A Nanobody Against a Phosphopantetheine-Binding Protein from Dactylosporangium

The target is a phosphopantetheine-binding protein from Dactylosporangium, possibly one domain of a longer chain. Proteins of this family carry reaction intermediates on a flexible phosphopantetheine arm. The binder is a nanobody of 117 residues.

Target sequence: MSVDVERDALREELFAMVSRSTGGALESGESFGVATEFPDTGMTSISYLELIDGLETKYGVVVDLESDGLRLTSIDKVVDFLLEQGVAA

Starting nanobody sequence: QVQLQESGGGLVQAGGSLRLSCKASGITLSDLSTTWYRQAPGKERELVALITRRGYTMTVDSVKGRFTISRDNVQNTVYLEMNNLKPEDTAVYYCNARDWPNDEDYWGQGTQVTVSS

Co-folded model of the target and the binder:
């Protein structure tokens, strides 16, 4: 499976997870795309923490909030992290 | 069959305290994130507090310093300890558990908290 296909599949899953963790406040679209920084969306710290917990449970990864949390600030940065961990969609 | 059951609600004077419980069966709360929500009459349901699978906790600003979420893994129960209660805390309180691998959300039936002035 190509990396581009894996990226698109992960992007779609992550948009759904962000929607769930924010109660539907953040949906993919013109104002929230793959490069949009989460802090710029008004995402709350609680929603972010729930998203991180979801990543760990859904993908079986471990996120170090102190080191990794500074990097996991957009959909594509999370995709890069997951691919580095060997996650396949 | 997955069930979440809230308890511990009631009528309390402003400044008082209550401890809500969310007991689970059919799932293990230490494997999931658990969230307390509340809904006042005529208002939308709002998030109050979160405890993650790994035990990190966070509360919304309006209850910061007054509410504490915790989990007892042996009893498979999540708690919301509410102190210095105010009339604006009056609501039905719900617990929610998110099963991310299975794309499932589980909800309890709710417990009423009424804070009189």
């Amino acid at each position: 499976m190509s990396v581009d296909v894996e990226r698109d599949a992960l992007r779609e899953e992550l948009f759904a997870m962000v929607s769930r963790s924010t109660g539907g406040a953040l949906e993919s679209g013109e104002s929230f795309g793959v490069a949009t920084e989460f802090p710029d969306t008004g995402m709350t710290s609680i929603s972010y923490l729930e998203l991180i917990d979801g990543l760990e449970t859904k993908y079986g990864v471990v996120v170090d909030l102190e080191s990794d949390g500074l990097r996991l600030t957009s959909i594509d940065k999370v995709v890069d992290f997951l691919l580095e961990q060997g996650v396949a969609a | 069959q997955v069930q979440l059951q809230e308890s511990g609600g009631g009528l309390v004077q402003a400044g008082g305290s209550l401890r809500l419980s969310c007991k689970a069966s059919g799932i293990t709360l230490s494997d999931l994130s658990t969230t307390w929500y509340r809904q006042a009459p005529g208002k939308e349901r709002e998030l109050v507090a979160l405890i993650t699978r790994r035990g990190y906790t966070m509360t919304v600003d309006s209850v910061k310093g007054r509410f504490t979420i915790s989990r007892d893994n042996v009893q498979n129960t999540v708690y919301l300890e509410m102190n210095n209660l105010k009339p604006e805390d009056t609501a039905v309180y719900y617990c929610n558990a998110r099963d991310w691998p299975n794309d499932e959300d589980y909800w309890g039936q709710g417990t009423q908290v009424t804070v009189s002035s």

Residues are numbered sequentially along each chain as shown, not by an antibody scheme. The structures and binding outcomes described here were all computed from predicted interfaces; none has been measured.

The site on the target is mostly helical. It combines a greasy patch (I46, L49, L65), an acidic group (E50, D53, E56) and two basic residues (R20, K58), with M17, S45, G54 and T57 among them and the loop residues V62 and V63 at one edge. In the starting design, L50 and M58 of the nanobody's CDR2 covered the greasy patch, while R53 and R54 faced the acids. In CDR3, W100 lay over M17, R20 and G54, R98 paired with E50, and D103 and D105 paired with R20.

The first round joined two CDR2 mutations, L50->R/R54->Y. The variant was set against the starting design, and its binding to the target was predicted to be far inferior, so the start remained the running best. L50 had rested on I46, L49 and E50, and R54 had formed a salt bridge with E56 and a hydrogen bond to the backbone of V63. The variant could not be placed reliably on the target. A likely reason is that a charged side chain suits the greasy I46 and L49 poorly, though the pair leaves the blame unassigned.

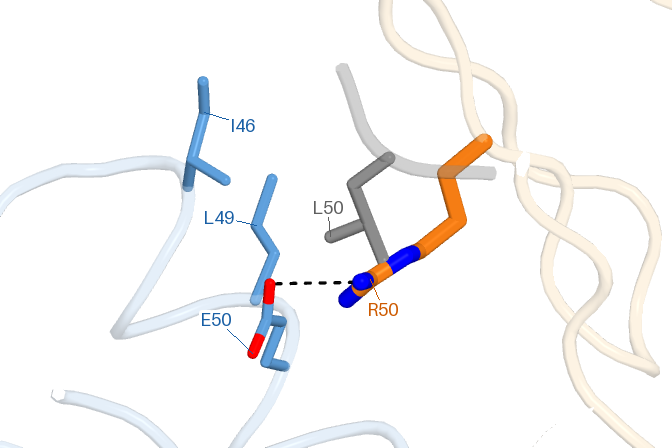
L50->R beside target residues I46, L49 and E50, with the old side chain in gray, the new one in orange and the target's residues in blue. Dashes in these pictures mark polar contacts in a single prediction; only those that persist from model to model count as bonds in the text.

The next round changed one CDR3 residue, W100->F. With it applied, binding to the target was presumably maintained, at about the level of the running best, which was kept. W100 had packed against M17, R20 and G54; F100 kept all three and added E50. Phenylalanine is also aromatic and nonpolar, which probably explains why it served as well here.

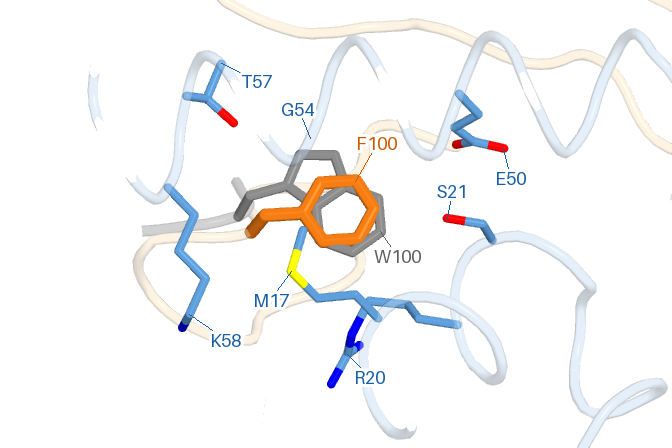
W100->F in CDR3, near target residues M17, R20, E50, G54 and T57.

Three mutations followed together: R54->S/Y56->R/D103->L. Compared with the running best, the triple was predicted to reduce affinity for the target greatly, and it was set aside. R54 had paired with E56, Y56 had packed on L65, and D103 had formed salt bridges with R20 and K58. No dependable pose emerged for the variant. Serine and leucine carry no charge to replace those pairings, a plausible cause, but the round cannot separate the three changes.

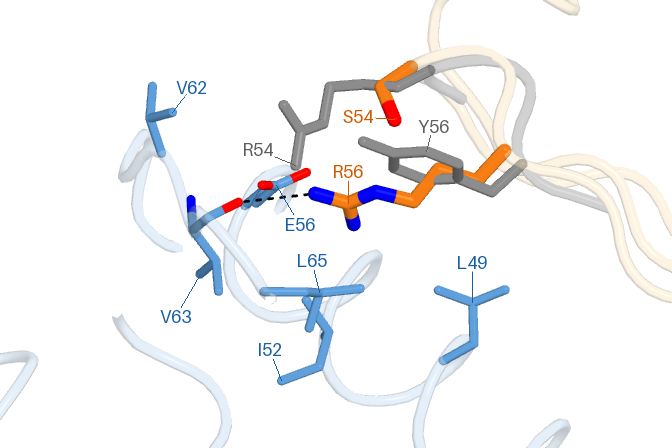
R54->S and Y56->R in CDR2, near target residues E56, V62, V63 and L65.

S33->T altered a single residue of CDR1. The variant was set against the running best, and its binding was predicted to be far inferior; the starting design still stood. S33 had made only slight contact with E50 and D53, and T33 came without a reliable pose. The contacts do not explain so large a fall from so small a change.

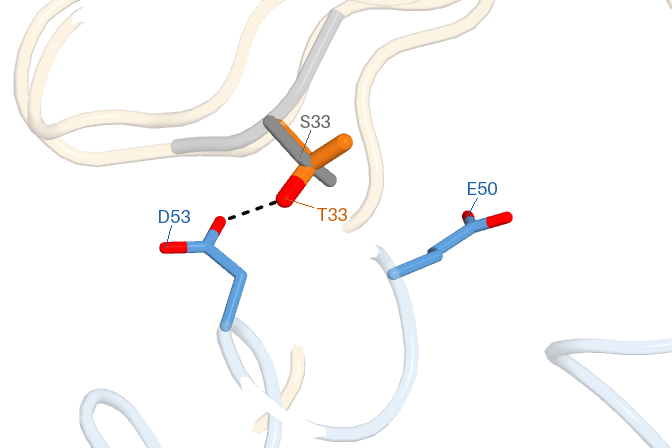
S33->T in CDR1, near target residues E50 and D53.

The following round combined S33->R/Y56->R/M58->D. With all three applied, binding to the target was presumably enhanced by a wide margin, and this variant became the running best. R33 packed on E50 and D53 and formed a salt bridge with E50. R56 kept the packing on L65 while adding a salt bridge with E56 and a hydrogen bond to the backbone of V63. D58 gave up M58's packing on S45 for a hydrogen bond to it, and stayed against I46 and L49. Elsewhere, W100 gained a hydrogen bond to D53, while R53 lost its salt bridge with E56. The gain plausibly reflects opposite charges meeting at E50 and E56, but no single mutation can claim it.

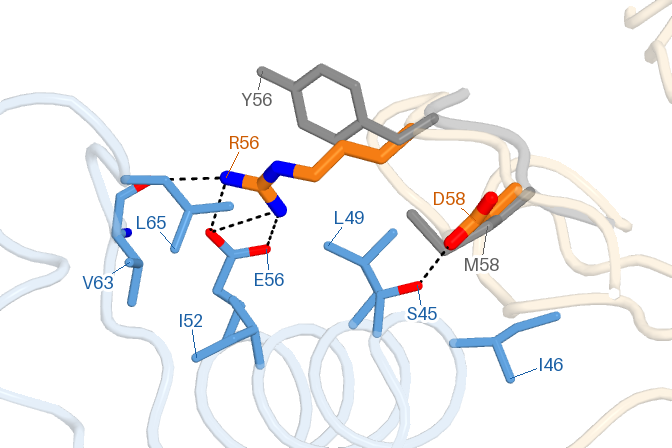
Y56->R and M58->D in CDR2, near target residues S45, I46, L49, E56, V63 and L65.

R33->K/T52->E/W100->Y came next. Compared with the running best, this triple was predicted to reduce affinity for the target greatly, and it was not carried forward. It replaced R33, which paired with E50, T52, which packed on D53, and W100, which spanned M17, R20, E50, G54 and T57. The model offered no credible placement. Glutamate at position 52 would put a negative charge near D53, a likely source of repulsion, though the other two changes may matter as much.

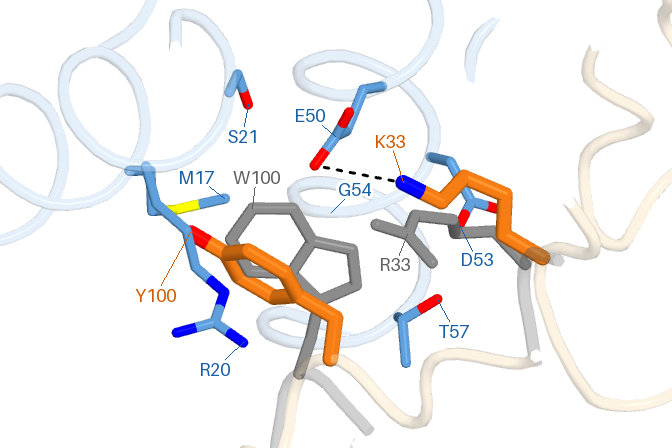
R33->K and W100->Y, near target residues M17, R20, E50, D53, G54 and T57.

L50->Q/D103->L paired a CDR2 mutation with one in CDR3. The variant was set against the running best, and its binding was predicted to be far inferior, leaving the best unchanged. L50 had packed on I46, L49 and E50, and D103 had paired with R20; the new complex had no trustworthy pose. Polar glutamine is probably a poor match for I46 and L49, but the loss of D103's charge is tangled up with it.

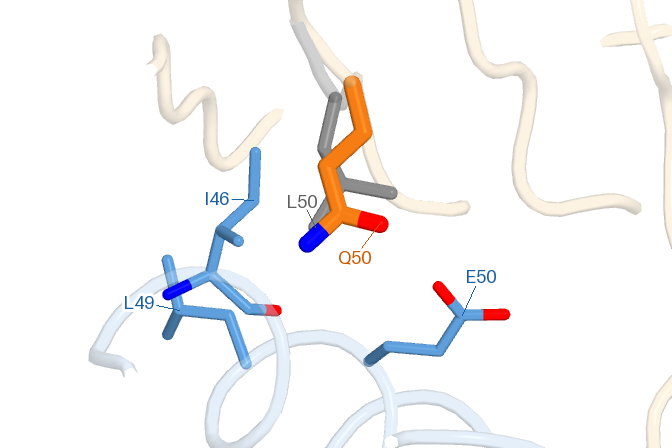
L50->Q laid onto the earlier design's pose, near target residues I46, L49 and E50.

With R33->K/T52->W applied, binding to the target was presumably much reduced, and the running best held. K33 retained the salt bridge with E50 but lost the packing on D53. W52 reached L49, E50 and D53, where T52 had touched only D53. Meanwhile L47 and L50 both lost their packing on I46. The bulky tryptophan may have disturbed its greasy neighbors, although the lysine cannot be cleared.

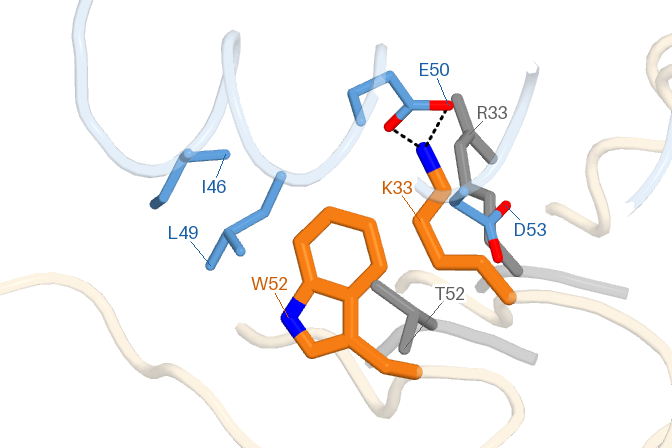
R33->K and T52->W, near target residues I46, L49, E50 and D53.

D103->L was then tried alone. Compared with the running best, it was predicted to reduce affinity for the target, a plain loss rather than a collapse, and D103 was kept. The aspartate's salt bridge with R20 gave way to faint contact from L103, while W100 lost its packing on E50 and its hydrogen bond to D53. Leucine has no charge with which to answer R20, which probably accounts for part of the loss.

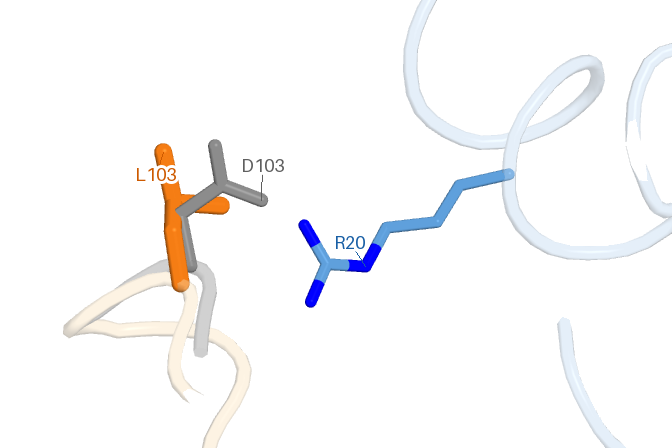
D103->L in CDR3, near target residue R20.

R98->Y, another single CDR3 mutation, came next. The variant was set against the running best, and its binding was predicted to be superior, so it became the new running best. R98 had packed on R20 and E50, bonded to the backbone of R20 and paired with E50, yet its positive charge also sat close to that of R20. Y98 kept only the packing on R20. Removing the repulsion may have outweighed the lost bonds, though R33 now came close to R20 and D103 lost its salt bridge there.

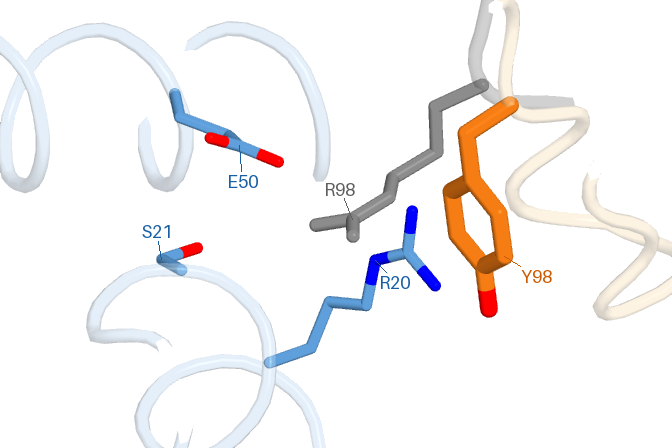
R98->Y in CDR3, near target residues R20, S21 and E50.

W100->Y was now tested by itself. With it applied, binding to the target was presumably much reduced, and W100 stayed. The tryptophan had packed on M17, R20, E50, G54 and T57 and bonded to D53; Y100 touched only T57 and K58. Tyrosine is smaller and more polar than tryptophan, and the lost nonpolar coverage probably cost most. Phenylalanine, which had held that coverage on the starting design, fits this reading.

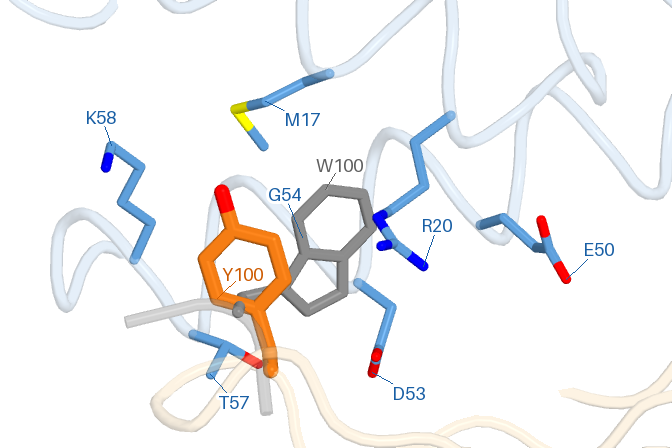
W100->Y in CDR3, near target residues M17, R20, E50, D53, G54, T57 and K58.

L50->M/T59->I made two conservative changes in CDR2. Compared with the running best, the pair was predicted to reduce affinity for the target greatly, and it was dropped. M50 still packed on I46, L49 and E50, and I59 grazed I46 just as T59 had. The differences lay elsewhere: R33 lost its packing on D53, and W100 its hydrogen bond to the same residue. The contacts at the mutated positions do not explain the size of the fall.

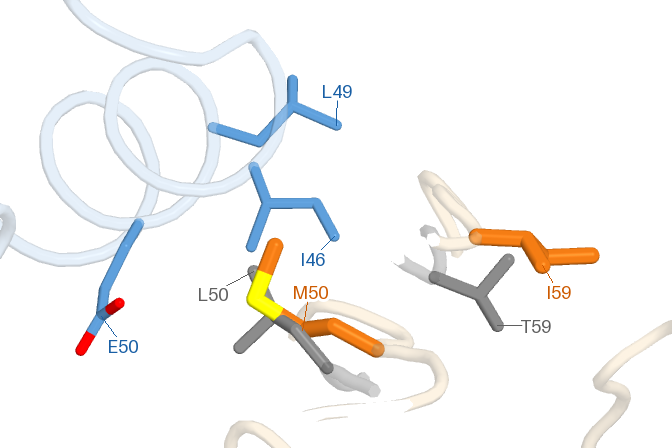
L50->M and T59->I in CDR2, near target residues I46, L49 and E50.

R54->L/Y98->L/D105->E spanned CDR2 and CDR3. The variant was set against the running best, and its binding was predicted to be far inferior; the best did not change. L54 only brushed D53 and E56, where R54 had formed a salt bridge with E56. L98 still packed on R20, and E105 kept D105's salt bridge with R20. The lost charge pairing at E56 is a reasonable suspect, but the triple does not isolate it.

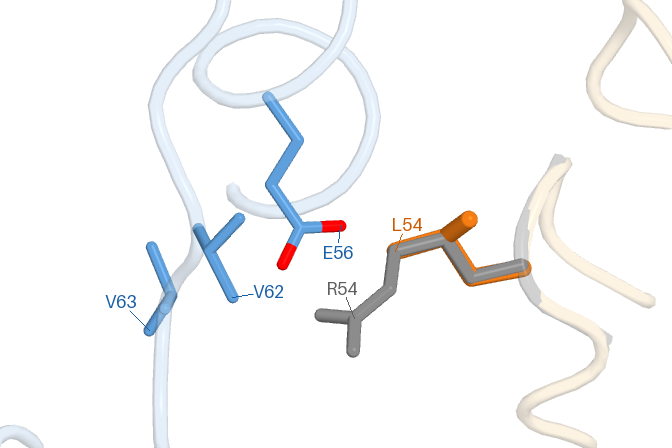
R54->L in CDR2, near target residues E56, V62 and V63.

With R53->W/D58->N applied, binding to the target was presumably much reduced, and neither mutation was retained. R53 had made a backbone hydrogen bond to D53 and another hydrogen bond to T57; D58 had bonded to S45 and to the backbone of I46. The variant yielded no convincing pose. Tryptophan lacks arginine's positive charge beside the acidic D53, one possible cause, with D58->N equally open to suspicion.

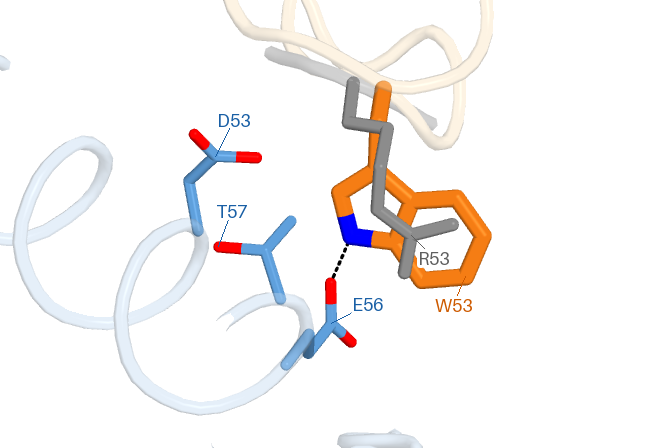
R53->W in CDR2, near target residues D53, E56 and T57.

R33->S/D58->A came next. Compared with the running best, the pair was predicted to reduce affinity for the target greatly, so R33 and D58 both stayed. S33 formed a hydrogen bond to D53 but lost the salt bridge with E50, and A58 kept only the packing on I46. W100 also lost its bond to D53. Both replacements gave up charge and polar bonding, which probably hurt, in shares the pair cannot reveal.

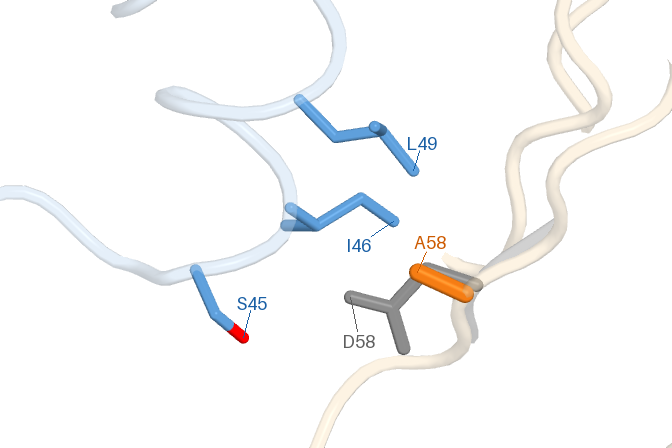
D58->A in CDR2, near target residues S45, I46 and L49.

P101->R/D105->E changed two CDR3 residues. The variant was set against the running best, and its binding was predicted to be superior; it became the running best. R101 packed on T57 as P101 had, and E105 preserved the salt bridge with R20. R33 gained packing on E50 and W100 on D53, while D58 lost its bond to the backbone of I46. Glutamate keeps aspartate's negative charge, which likely explains why that exchange was tolerated, but the contacts do not show where the gain arose.

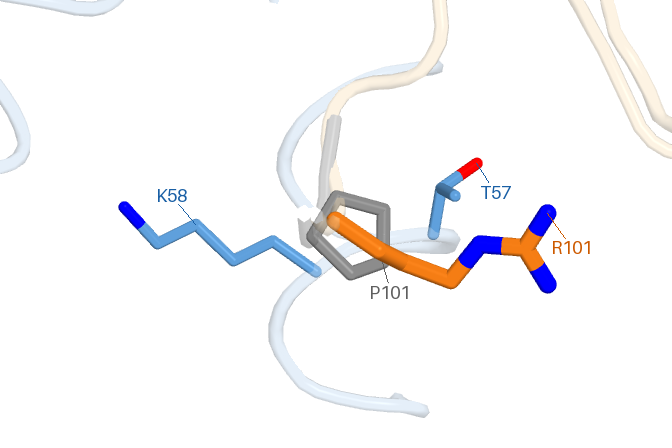
P101->R in CDR3, near target residues T57 and K58.

D58->Y was tried as a single mutation. With it applied, binding to the target was presumably much reduced, and D58 was retained. The aspartate had bonded to S45 and packed on I46 and L49, whereas Y58 packed only on I46. The large aromatic ring was probably a poor substitute for a compact, charged side chain beside S45.

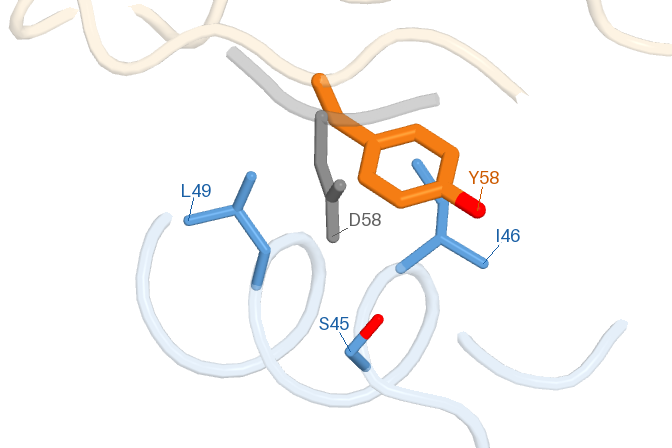
D58->Y in CDR2, near target residues S45, I46 and L49.

The overall best was therefore the variant carrying S33->R, Y56->R, M58->D, R98->Y, P101->R and D105->E, predicted to bind far better than the start.

Final nanobody sequence: QVQLQESGGGLVQAGGSLRLSCKASGITLSDLRTTWYRQAPGKERELVALITRRGRTDTVDSVKGRFTISRDNVQNTVYLEMNNLKPEDTAVYYCNAYDWRNDEEYWGQGTQVTVSS

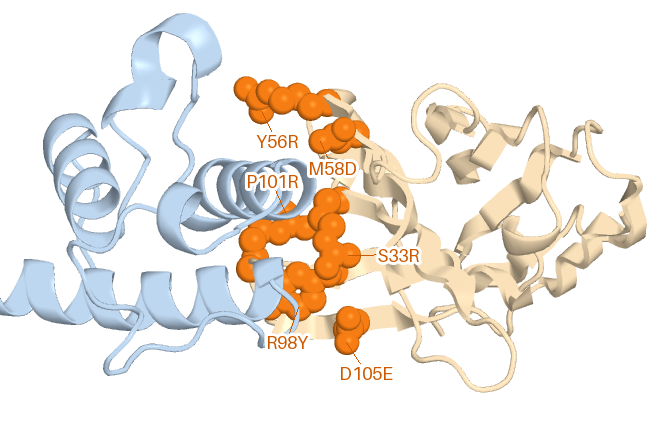
The whole final complex, with the target in pale blue, the nanobody in pale orange and the side chains that differ from the start as orange spheres.

For this target, the predictions favor a nanobody that meets each part of the site in kind. Against I46 and L49, they favor leucine at position 50: arginine, glutamine and methionine all appeared in variants that fell far, though never alone. Facing the acids, they favor arginine at 33, 54 and 56, near E50 and E56. Replacing R54 never helped, but always in company, and lysine at 33 fared badly only alongside other changes. R53 and T52 are best left alone, with the same caution.

Position 58 wants a compact acid that can bond to S45; tyrosine there failed on its own. Position 100 wants a broad, nonpolar aromatic: tryptophan served throughout and phenylalanine matched it on the starting design, but tyrosine alone cost a great deal. Near R20, tyrosine at 98 was preferred to arginine, and an acid at 105 kept its salt bridge in either length. D103 is also worth keeping, since leucine alone weakened the prediction, although its salt bridge with R20 was not indispensable. Arginine at 101 is promising but untested apart from D105->E. Above all, the predictions advise against placing positive charge beside R20 without a compensating contact, trading away the partners of E50 and E56, or assuming that a conservative swap is safe.